The target is the probable endolytic peptidoglycan transglycosylase RlpA from a Marinimicrobia bacterium, possibly one domain of it: MVYKGISSYYGPKFHGKLTANGEIFDMYGVTAAHKEFPFNTVTRVTNENNGKSLIIRINDRGPYVGDRILDCSFGAAKKLGFVSEGTAPVKIEILEWGDGEYMHHD

The starting antibody Fv, numbered sequentially along its heavy (H:) and light (L:) chains, with unprefixed residues belonging to the target: VH: EVKLLESGGGLVQPGGSQKLSCAASGFTFSKEWMSWVRQAPGKGLEWIGEIKHDGSKTNYTPSLKDKFIISRDNAKNTLYLQMSKVRSEDTALYYCAREGMGFMDYWGQGTTLTVSS VL: DIVMTQAAFSNPVTLGTSASISCRSSKSFSDEEDPTDMYWYLQKPGQSPQLLIYQLSNRYSGVPDRFSSSGSGTDFTLRISRVEAEDVGVYYCAQATIKTYTFGGGTKLEIK

The predicted pose of the binder on its target:
């Protein structure tokens, strides 16, 4: 239930676009992408460089390129203190596995 | 496979109006933001603007915002670019592009608009 | 109001050698109040542009690992190791904000 890897964060052009679970992405909110976690999984994410932690809900898929484990919103990266670095080593603790539910359906 | 096909170019007279189309297939058009980009002969790329997946919001390059209107018809999987009062400097190849994950990952082949002098 | 500056030409390169293409932006990549993103596009002769790099340094799907990109602040570089004949074309950097995309003027890569 504990995962470790490198996190990055979304660029500004994703703001207002649809996430993989059908939500409108709010870059100032607190959400993240993971390759495999069920949608709506609730995690505690810790920046291992500075010890800051944040509760983050998974609402998107990816990142698929490189060895990154998480891609969080800009707001989450700001609260975790790694915007200037662009990436950070993170620990991810699963608090509650998600239901996999899509929020916007066609 | 993703396909984008622009049309509606051709020869127009100065001061005229023109509407370009971009037909989309191979993806869920109504979930994607779309861009228009133009390229004058021998020149670089110029971003014109974009439209939100549901059509509710547009953004434009500030110097071009009064010249162009971007719209979409999600029932027809079609993106539009309306221009008014065209001038010779509007002569260009006009591309539509899908924005994907916030970057233009698929581009059409473009349609050429030529404004006669 | 972003201005992206590129030289119009790179020095012609010999096949199999490395090339670098520079780009300078009027807006810093690291602005925590108004975040931006950086891209590189290639337009091969007679073709539509294609995405090479997004988020400063990530290769788009299918882009060979001989393409790499780096930068900080306002200065950015695309590097191409082992240049091949198919790499000929014009390389555009681009920077985006929430509301805008801005392309550089393009740098033409030529083979000797």
């Amino acid at each position: 239930m504990v995962y470790k890897g490198i996190s990055s964060y979304y660029g500004p052009k994703f703001h207002g676009k649809l996430t993989a679970n059908g939500e409108i992405f709010d870059m100032y909110g607190v959400t993240a992408a993971h390759k495999e976690f069920p949608f709506n999984t609730v995690t505690r994410v810790t920046n291992e460089n500075n010890g800051k932690s944040l509760i983050i809900r998974i609402n998107d898929r990816g990142p698929y390129v490189g060895d990154r484990i998480l891609d969080c919103s800009f707001g989450a990266a700001k609260k975790l203190g790694f915007v200037s670095e662009g990436t950070a080593p993170v620990k991810i603790e699963i608090l509650e596995w998600g239901d996999g539910e899509y929020m916007h359906h066609d | 496979e993703v396909k984008l096909l622009e049309s509606g170019g051709g020869l127009v007279q100065p001061g005229g109006s023109q509407k370009l189309s971009c037909a989309a297939s191979g993806f869920t058009f109504s979930k994607e933001w779309m861009s228009w980009v133009r390229q004058a002969p021998g020149k670089g790329l110029e971003w014109i603007g974009e439209i939100k997946h549901d059509g509710s919001k547009t953004n434009y390059t500030p110097s071009l915002k009064d010249k162009f209107i971007i719209s979409r018809d999600n029932a027809k999987n079609t993106l539009y670019l309306q221009m008014s009062k065209v001038r010779s400097e509007d002569t260009a190849l006009y591309y539509c592009a899908r924005e994907g994950m916030g970057f233009m990952d698929y581009w059409g082949q473009g349609t050429t608009l030529t404004v006669s002098s | 109001d972003i201005v992206m500056t590129q030289a119009a030409f790179s020095n012609p390169v010999t096949l199999g050698t490395s090339a670098s293409i520079s780009c300078r932006s009027s807006k810093s990549f690291s602005d925590e109040e108004d975040p931006t993103d950086m891209y590189w596009y290639l337009q091969k002769p007679g073709q539509s542009p294609q995405l090479l790099i997004y988020q400063l340094s990530n290769r788009y799907s299918g882009v060979p690992d001989r393409f790499s990109s780096s930068g900080s602040g306002t200065d950015f570089t695309l590097r191409i190791s082992r240049v091949e004949a198919e790499d000929v074309g014009v390389y555009y950097c681009a920077q985006a904000t929430i509301k805008t995309y801005t392309f550089g003027g393009g740098t033409k890569l030529e083979i000797k």

All structures and changes in binding described here are predictions, not measurements.

The first variant combines L:Thr36→Phe, L:Arg59→Met and L:Thr97→Leu. L:Thr36 and L:Arg59 only graze Pro12 and Val65, respectively, while the backbone of L:Thr97 hydrogen-bonds to Lys13. Predicted binding is greatly reduced. No reliable complex emerges, so the cause is unclear, and the starting design remains the template for further substitutions.

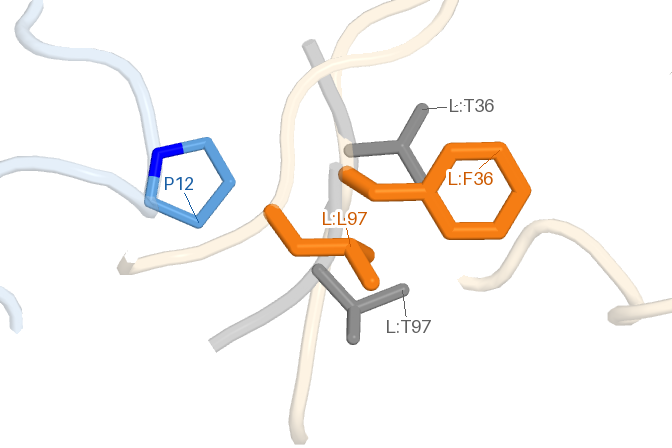
L:Thr97→Leu and L:Thr36→Phe near Pro12, with old side chains gray, new ones orange and target residues blue. The close-ups each come from a single predicted structure, whose polar contacts are dashed; the description keeps to bonds found in a majority of the models.

Next come H:Lys31→Arg, H:Met101→Lys and L:Glu32→Tyr. H:Lys31 rests on Leu18, H:Met101 in CDR-H3 lies against Phe14, and L:Glu32 contacts Val83 and hydrogen-bonds to Ser84. Predicted binding is improved, and this variant becomes the template. H:Arg31 keeps Leu18, and L:Tyr32 lies against Lys78 and Val83. H:Lys101 packs against Tyr10 and Phe14, forms salt bridges with Asp60 and Asp71, and hydrogen-bonds to the Arg61 backbone. Lysine's hydrocarbon stem and charged tip seem suited to this aromatic, acidic site, although the three substitutions share the credit.

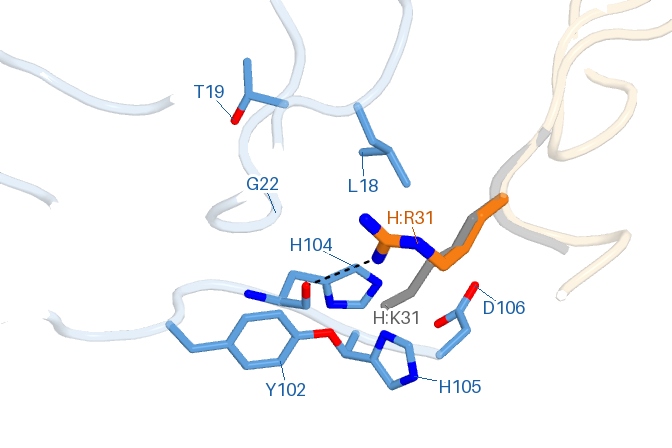
H:Lys31→Arg, with Leu18, Tyr102 and neighboring target residues.

H:Arg31→Leu, H:Glu50→Arg and L:Asn58→Asp alter residues that respectively touch Leu18, form a salt bridge with Lys13 and hydrogen-bond to Arg68. The set is predicted to be severely damaging. The complex cannot be modelled confidently, but placing a positive charge opposite Lys13 is a plausible cause.

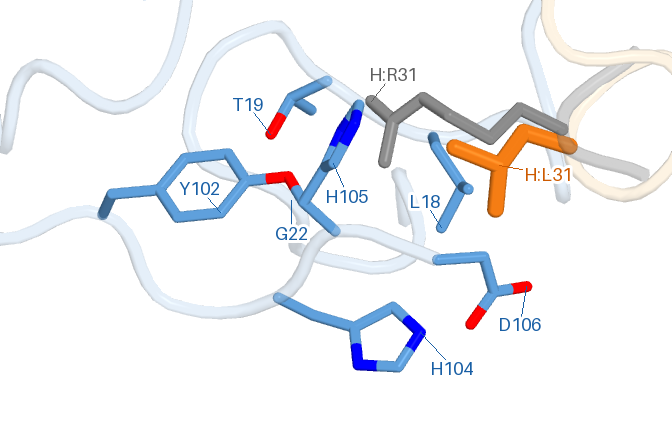
H:Arg31→Leu near Leu18 and Tyr102, overlaid on the template's pose.

Another variant makes H:Gly102→Pro and H:Phe103→Gly in CDR-H3, plus L:Ser30→Asp. H:Phe103 packs against Lys13, while H:Gly102 brushes Phe14 and L:Ser30 brushes Ser84. Predicted binding is sharply reduced. None of the replacements holds a contact, the antibody shifts, and packing is lost between H:His53 and Leu18 and between H:Glu99 and Lys17. Proline's restricted backbone may distort the loop.

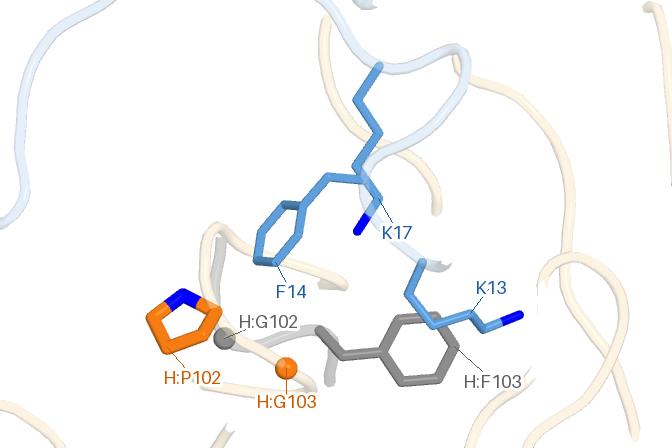
H:Gly102→Pro and H:Phe103→Gly, with Lys13, Phe14 and Lys17.

H:Arg31→Gly, L:Tyr32→Asp and L:Ser57→Lys replace the residues lying on Leu18, against Lys78 and Val83, and at the fringe of Arg68, respectively. Predicted binding is reduced. H:Gly31 and L:Lys57 make no lasting contact, L:Asp32 only skims Phe74, Lys78 and Val83, and H:Glu99 stops packing against Lys17. The shorter residues at H:31 and L:32 probably cover too little nonpolar surface.

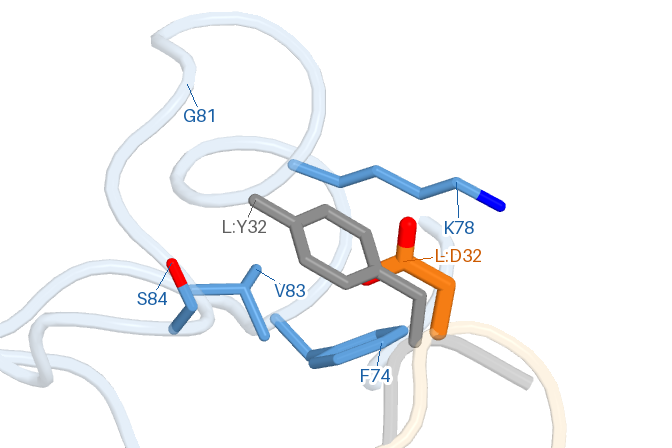
L:Tyr32→Asp, with Phe74, Lys78, Val83 and Ser84.

H:Trp33→Leu is tested alone. This CDR-H1 tryptophan lies over Gly16 and Lys17 and hydrogen-bonds to the Gly16 backbone. The substitution is predicted to be damaging. Leucine contacts Lys13 instead, and H:Glu99 loses its salt bridge with Lys17. New backbone hydrogen bonds from L:Thr97 and L:Thr100 to Lys13 evidently do not make up for the indole's broad face and NH donor.

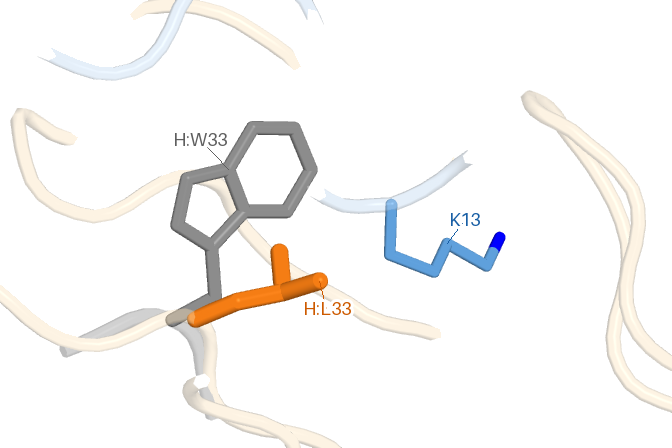
H:Trp33→Leu beside Lys13, with the template overlaid on the variant's pose.

H:Phe103→Gly returns, now with H:Gly102→Leu and L:Lys99→Thr. H:Phe103 packs against Lys13, which L:Lys99 touches lightly, and H:Gly102 brushes Phe14. Together they are predicted to be advantageous, and all three enter the template. Neither new heavy-chain residue holds a target contact, and L:Thr99 remains marginal. Elsewhere, H:Arg31 gains a hydrogen bond to the target's Tyr102 and L:Asn58 settles against Val65, while H:Glu99 loses packing with Lys17. The benefit may come from loop reshaping or from removing a positive charge near Lys13. Losing H:Phe103 therefore seems insufficient to explain the earlier proline variant's result.

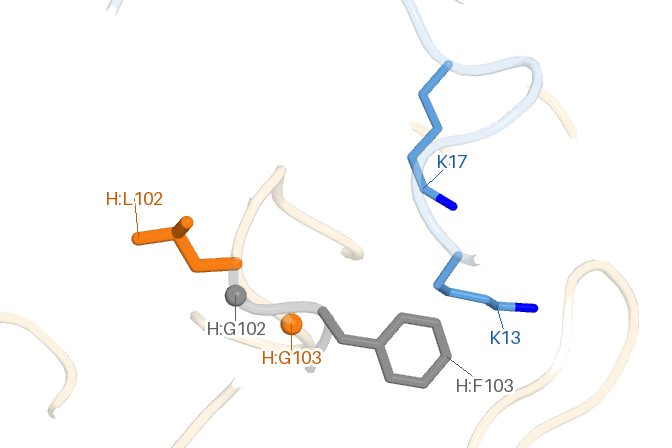
H:Phe103→Gly and H:Gly102→Leu, with Lys13 and Lys17.

The next variant carries H:Glu50→Gln, H:Gly100→Asp and L:Tyr39→Gln. H:Glu50 pairs with Lys13, while H:Gly100 and L:Tyr39 sit at the edges of Lys17 and Lys13. Predicted binding is strongly reduced. H:Gln50 offers only a hydrogen bond, H:Asp100 stays peripheral, and L:Gln39 loses touch. H:Glu99 picks up a salt bridge with Lys13, but contacts with Gly16, Tyr10 and Gly11 disappear. Neutralizing H:Glu50 may unsettle this network.

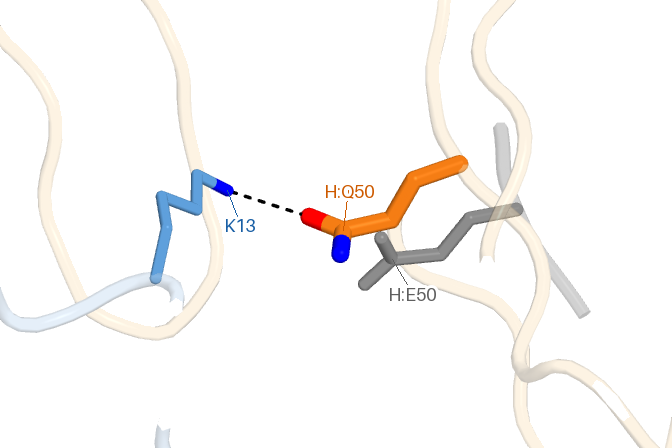
H:Glu50→Gln beside Lys13.

H:Arg31→Tyr is combined with L:Thr36→Ala and L:Tyr101→Arg. H:Arg31 contacts Leu18 and the target's Tyr102, L:Thr36 grazes Pro12, and L:Tyr101 lies against Lys13. The combination is predicted to be highly damaging. The antibody docks differently, with H:Tyr31 on Arg61 and Tyr64 and L:Ala36 out of contact. L:Arg101 sits close to Lys13 and Lys17, where charge repulsion likely contributes.

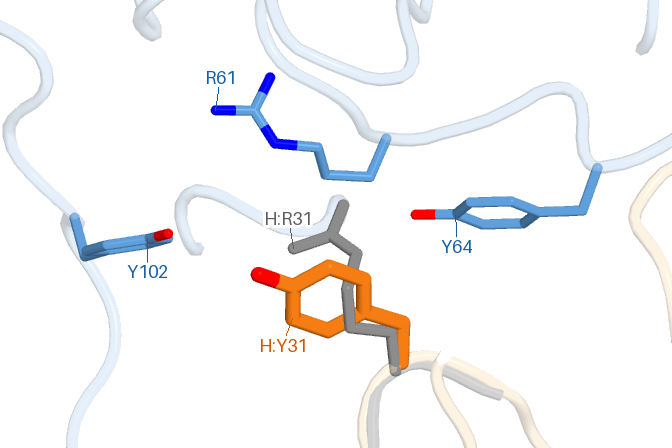
H:Arg31→Tyr with Arg61, Tyr64 and Tyr102, the template overlaid on the variant's pose.

H:Thr28→Asn, L:Asn58→Leu and L:Tyr101→Phe follow. H:Thr28 has no regular partner, L:Asn58 rests on Val65, and L:Tyr101 on Lys13. Predicted binding is essentially unchanged, and the template is kept. H:Asn28 gains a hydrogen bond to Asp106, L:Leu58 just reaches Arg68, and L:Phe101 loses contact. The hydrogen bonds from H:Arg31 to Tyr102 and H:Trp33 to Gly16 also lapse, so gains and losses may cancel.

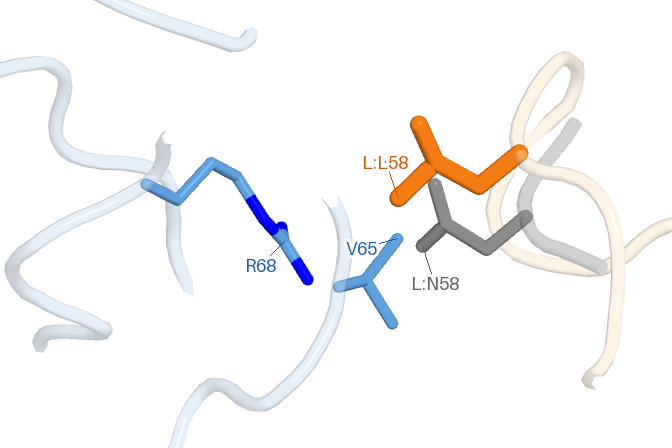
L:Asn58→Leu, with Val65 and Arg68.

A further variant joins H:Lys101→Ile, L:Tyr54→Lys and L:Ile98→Phe. H:Lys101 engages Tyr10, Phe14, Asp60 and Arg61, and the framework residue L:Tyr54 skims Val65. L:Ile98 nestles among Pro12, His15 and Met27, its backbone bonded to Lys13. Predicted binding is greatly reduced. Without a dependable model, the reasons are tentative: isoleucine cannot pair with Asp60, and phenylalanine may crowd the L:98 site.

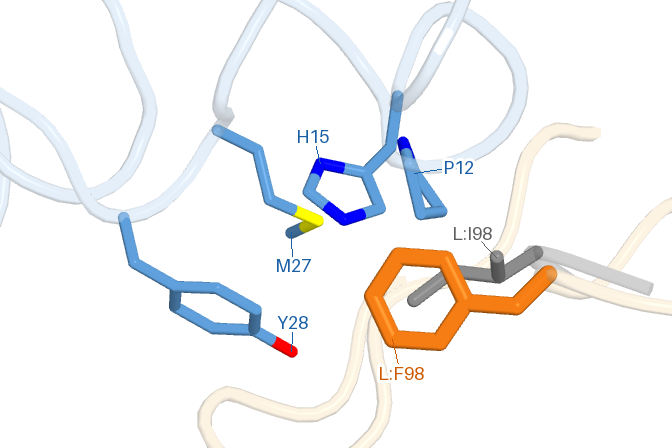
L:Ile98→Phe among Pro12, His15, Met27 and Tyr28, overlaid on the template's pose.

L:Phe29→Tyr adds a hydroxyl to a CDR-L1 residue with no persistent target contact. Predicted binding is improved, and the template takes on the tyrosine. It also stays clear of the target, so contacts do not explain the gain, though an effect on loop shape is possible.

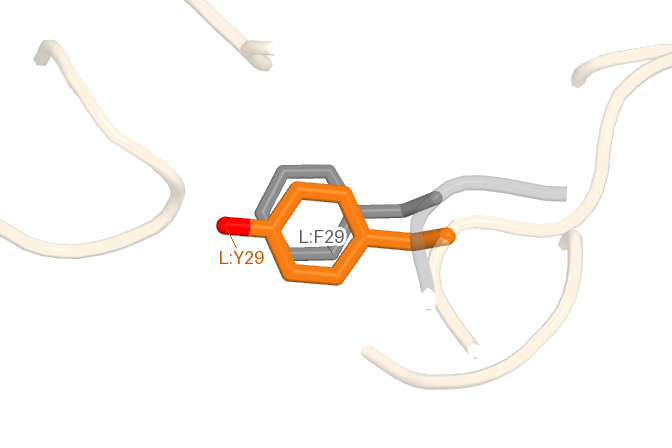
L:Phe29→Tyr, with no target residue close enough to draw.

H:Lys101→Trp, L:Tyr32→Phe and L:Tyr54→Arg change the partner of Asp60, the ring on Val83 and Ser84, and the residue skimming Val65. This trio is predicted to be very damaging. H:Trp101 touches Phe14 and Asp71 but makes no salt bridge. L:Phe32 contacts Lys78 and Val83, and L:Arg54 brushes Tyr9, Tyr10 and Gly11. L:Thr97 gains a backbone bond to Lys13, but L:Gln55 lets go of Tyr9 and L:Asn58 of Val65. Aromatic bulk seems a poor replacement for the charge at H:101.

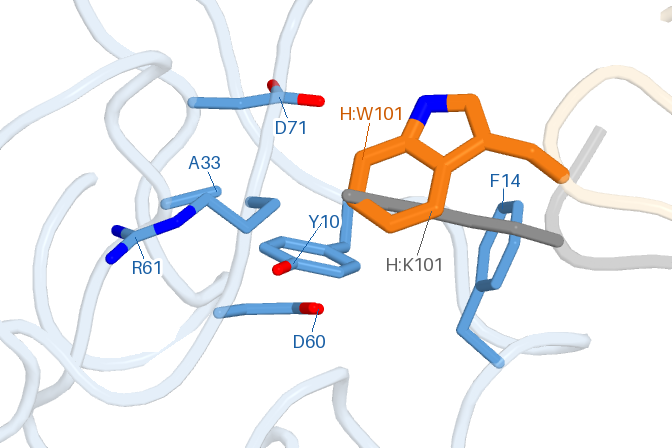
H:Lys101→Trp, with Tyr10, Phe14, Asp60, Arg61 and Asp71.

H:Glu99→Gly removes the CDR-H3 side chain that forms a salt bridge with Lys17. On its own, it leaves predicted binding drastically reduced. No convincing complex is found, suggesting that this glutamate anchors the interface, though glycine may also loosen the loop.

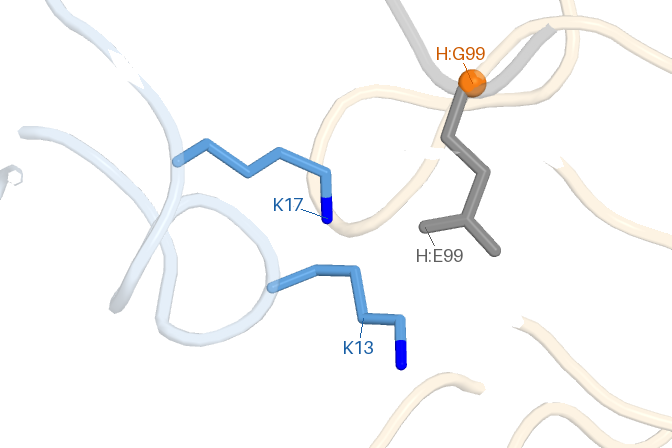
H:Glu99→Gly near Lys13 and Lys17, overlaid on the template's pose.

L:Tyr101→Phe, now by itself, takes the hydroxyl off a ring that lies against Lys13. It is predicted to be tolerated, with no clear gain, and is not carried forward. Phenylalanine makes no consistent contact, so both the hydroxyl and this packing appear dispensable.

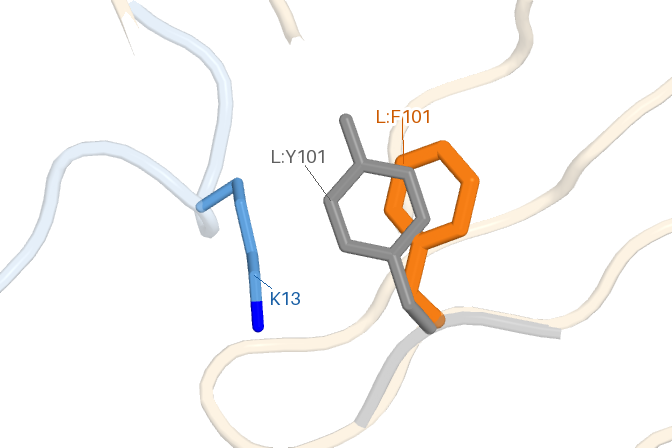
L:Tyr101→Phe beside Lys13.

H:Lys101→Met restores the starting residue opposite Phe14 and Asp60, alongside L:Tyr54→Thr and L:Thr99→Tyr, at positions that graze Val65 and Lys13. Predicted binding is markedly reduced. H:Met101 keeps only Phe14, and the light-chain replacements remain marginal. Hydrogen bonds to the backbones of Tyr9, Lys13 and Gly16 vanish, despite added packing on Val65 and Met27. This again points to the lysine's charge, although every variant removing it also changes L:Tyr54.

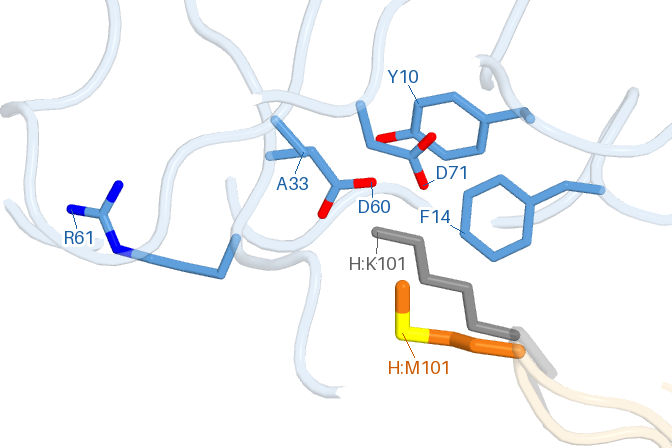
H:Lys101→Met, with Tyr10, Phe14, Asp60, Arg61 and Asp71.

L:Pro35→Phe enlarges a CDR-L1 residue seated against Pro12 and Phe74. The substitution is predicted to be severely damaging. Phenylalanine additionally reaches Tyr9, Gly11 and Met27, but L:Tyr32 loses Val83, and L:Asp37 loses Gly11 and its hydrogen bond to the Lys13 backbone. Compact, rigid proline probably keeps these neighbors in position.

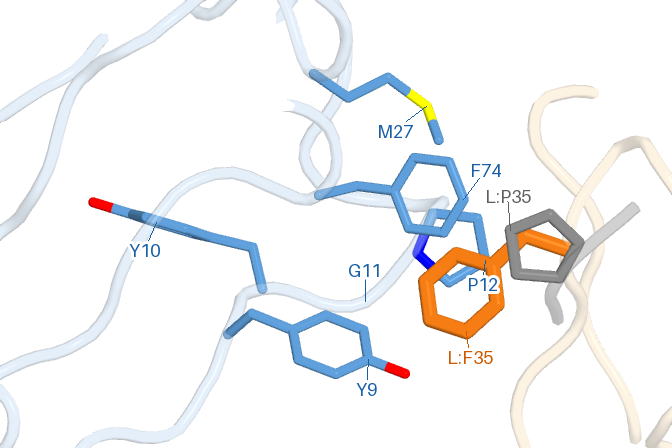
L:Pro35→Phe, with Tyr9, Gly11, Pro12, Met27 and Phe74.

The best design carries H:Lys31→Arg, H:Met101→Lys, H:Gly102→Leu, H:Phe103→Gly, L:Phe29→Tyr, L:Glu32→Tyr and L:Lys99→Thr. Its interface is modelled confidently, and its predicted binding is greatly improved over the start: VH: EVKLLESGGGLVQPGGSQKLSCAASGFTFSREWMSWVRQAPGKGLEWIGEIKHDGSKTNYTPSLKDKFIISRDNAKNTLYLQMSKVRSEDTALYYCAREGKLGMDYWGQGTTLTVSS VL: DIVMTQAAFSNPVTLGTSASISCRSSKSYSDYEDPTDMYWYLQKPGQSPQLLIYQLSNRYSGVPDRFSSSGSGTDFTLRISRVEAEDVGVYYCAQATITTYTFGGGTKLEIK

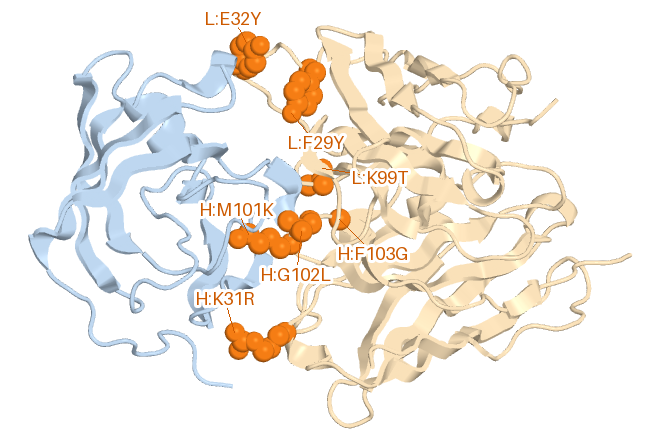
The final complex, with the target pale blue, the antibody pale orange and substituted side chains as orange spheres.

The predictions favor acidic residues at H:50 and H:99 facing Lys13 and Lys17, and lysine at H:101 reaching past Tyr10 and Phe14 to Asp60. They favor tryptophan at H:33 over Gly16 and Lys17, and proline at L:35 against Pro12 and Phe74. Less directly, they support a long side chain at H:31 on Leu18, tyrosine at L:32 on Val83, and isoleucine at L:98 among Pro12, His15 and Met27. Tyrosine is preferred at L:29 despite making no contact, while either tyrosine or phenylalanine serves at L:101. They argue against new positive charge near Lys13 and Lys17, uncharged replacements at H:50, H:99 or H:101, and bulk that adds contacts at the expense of its neighbors' hydrogen bonds to the target backbone.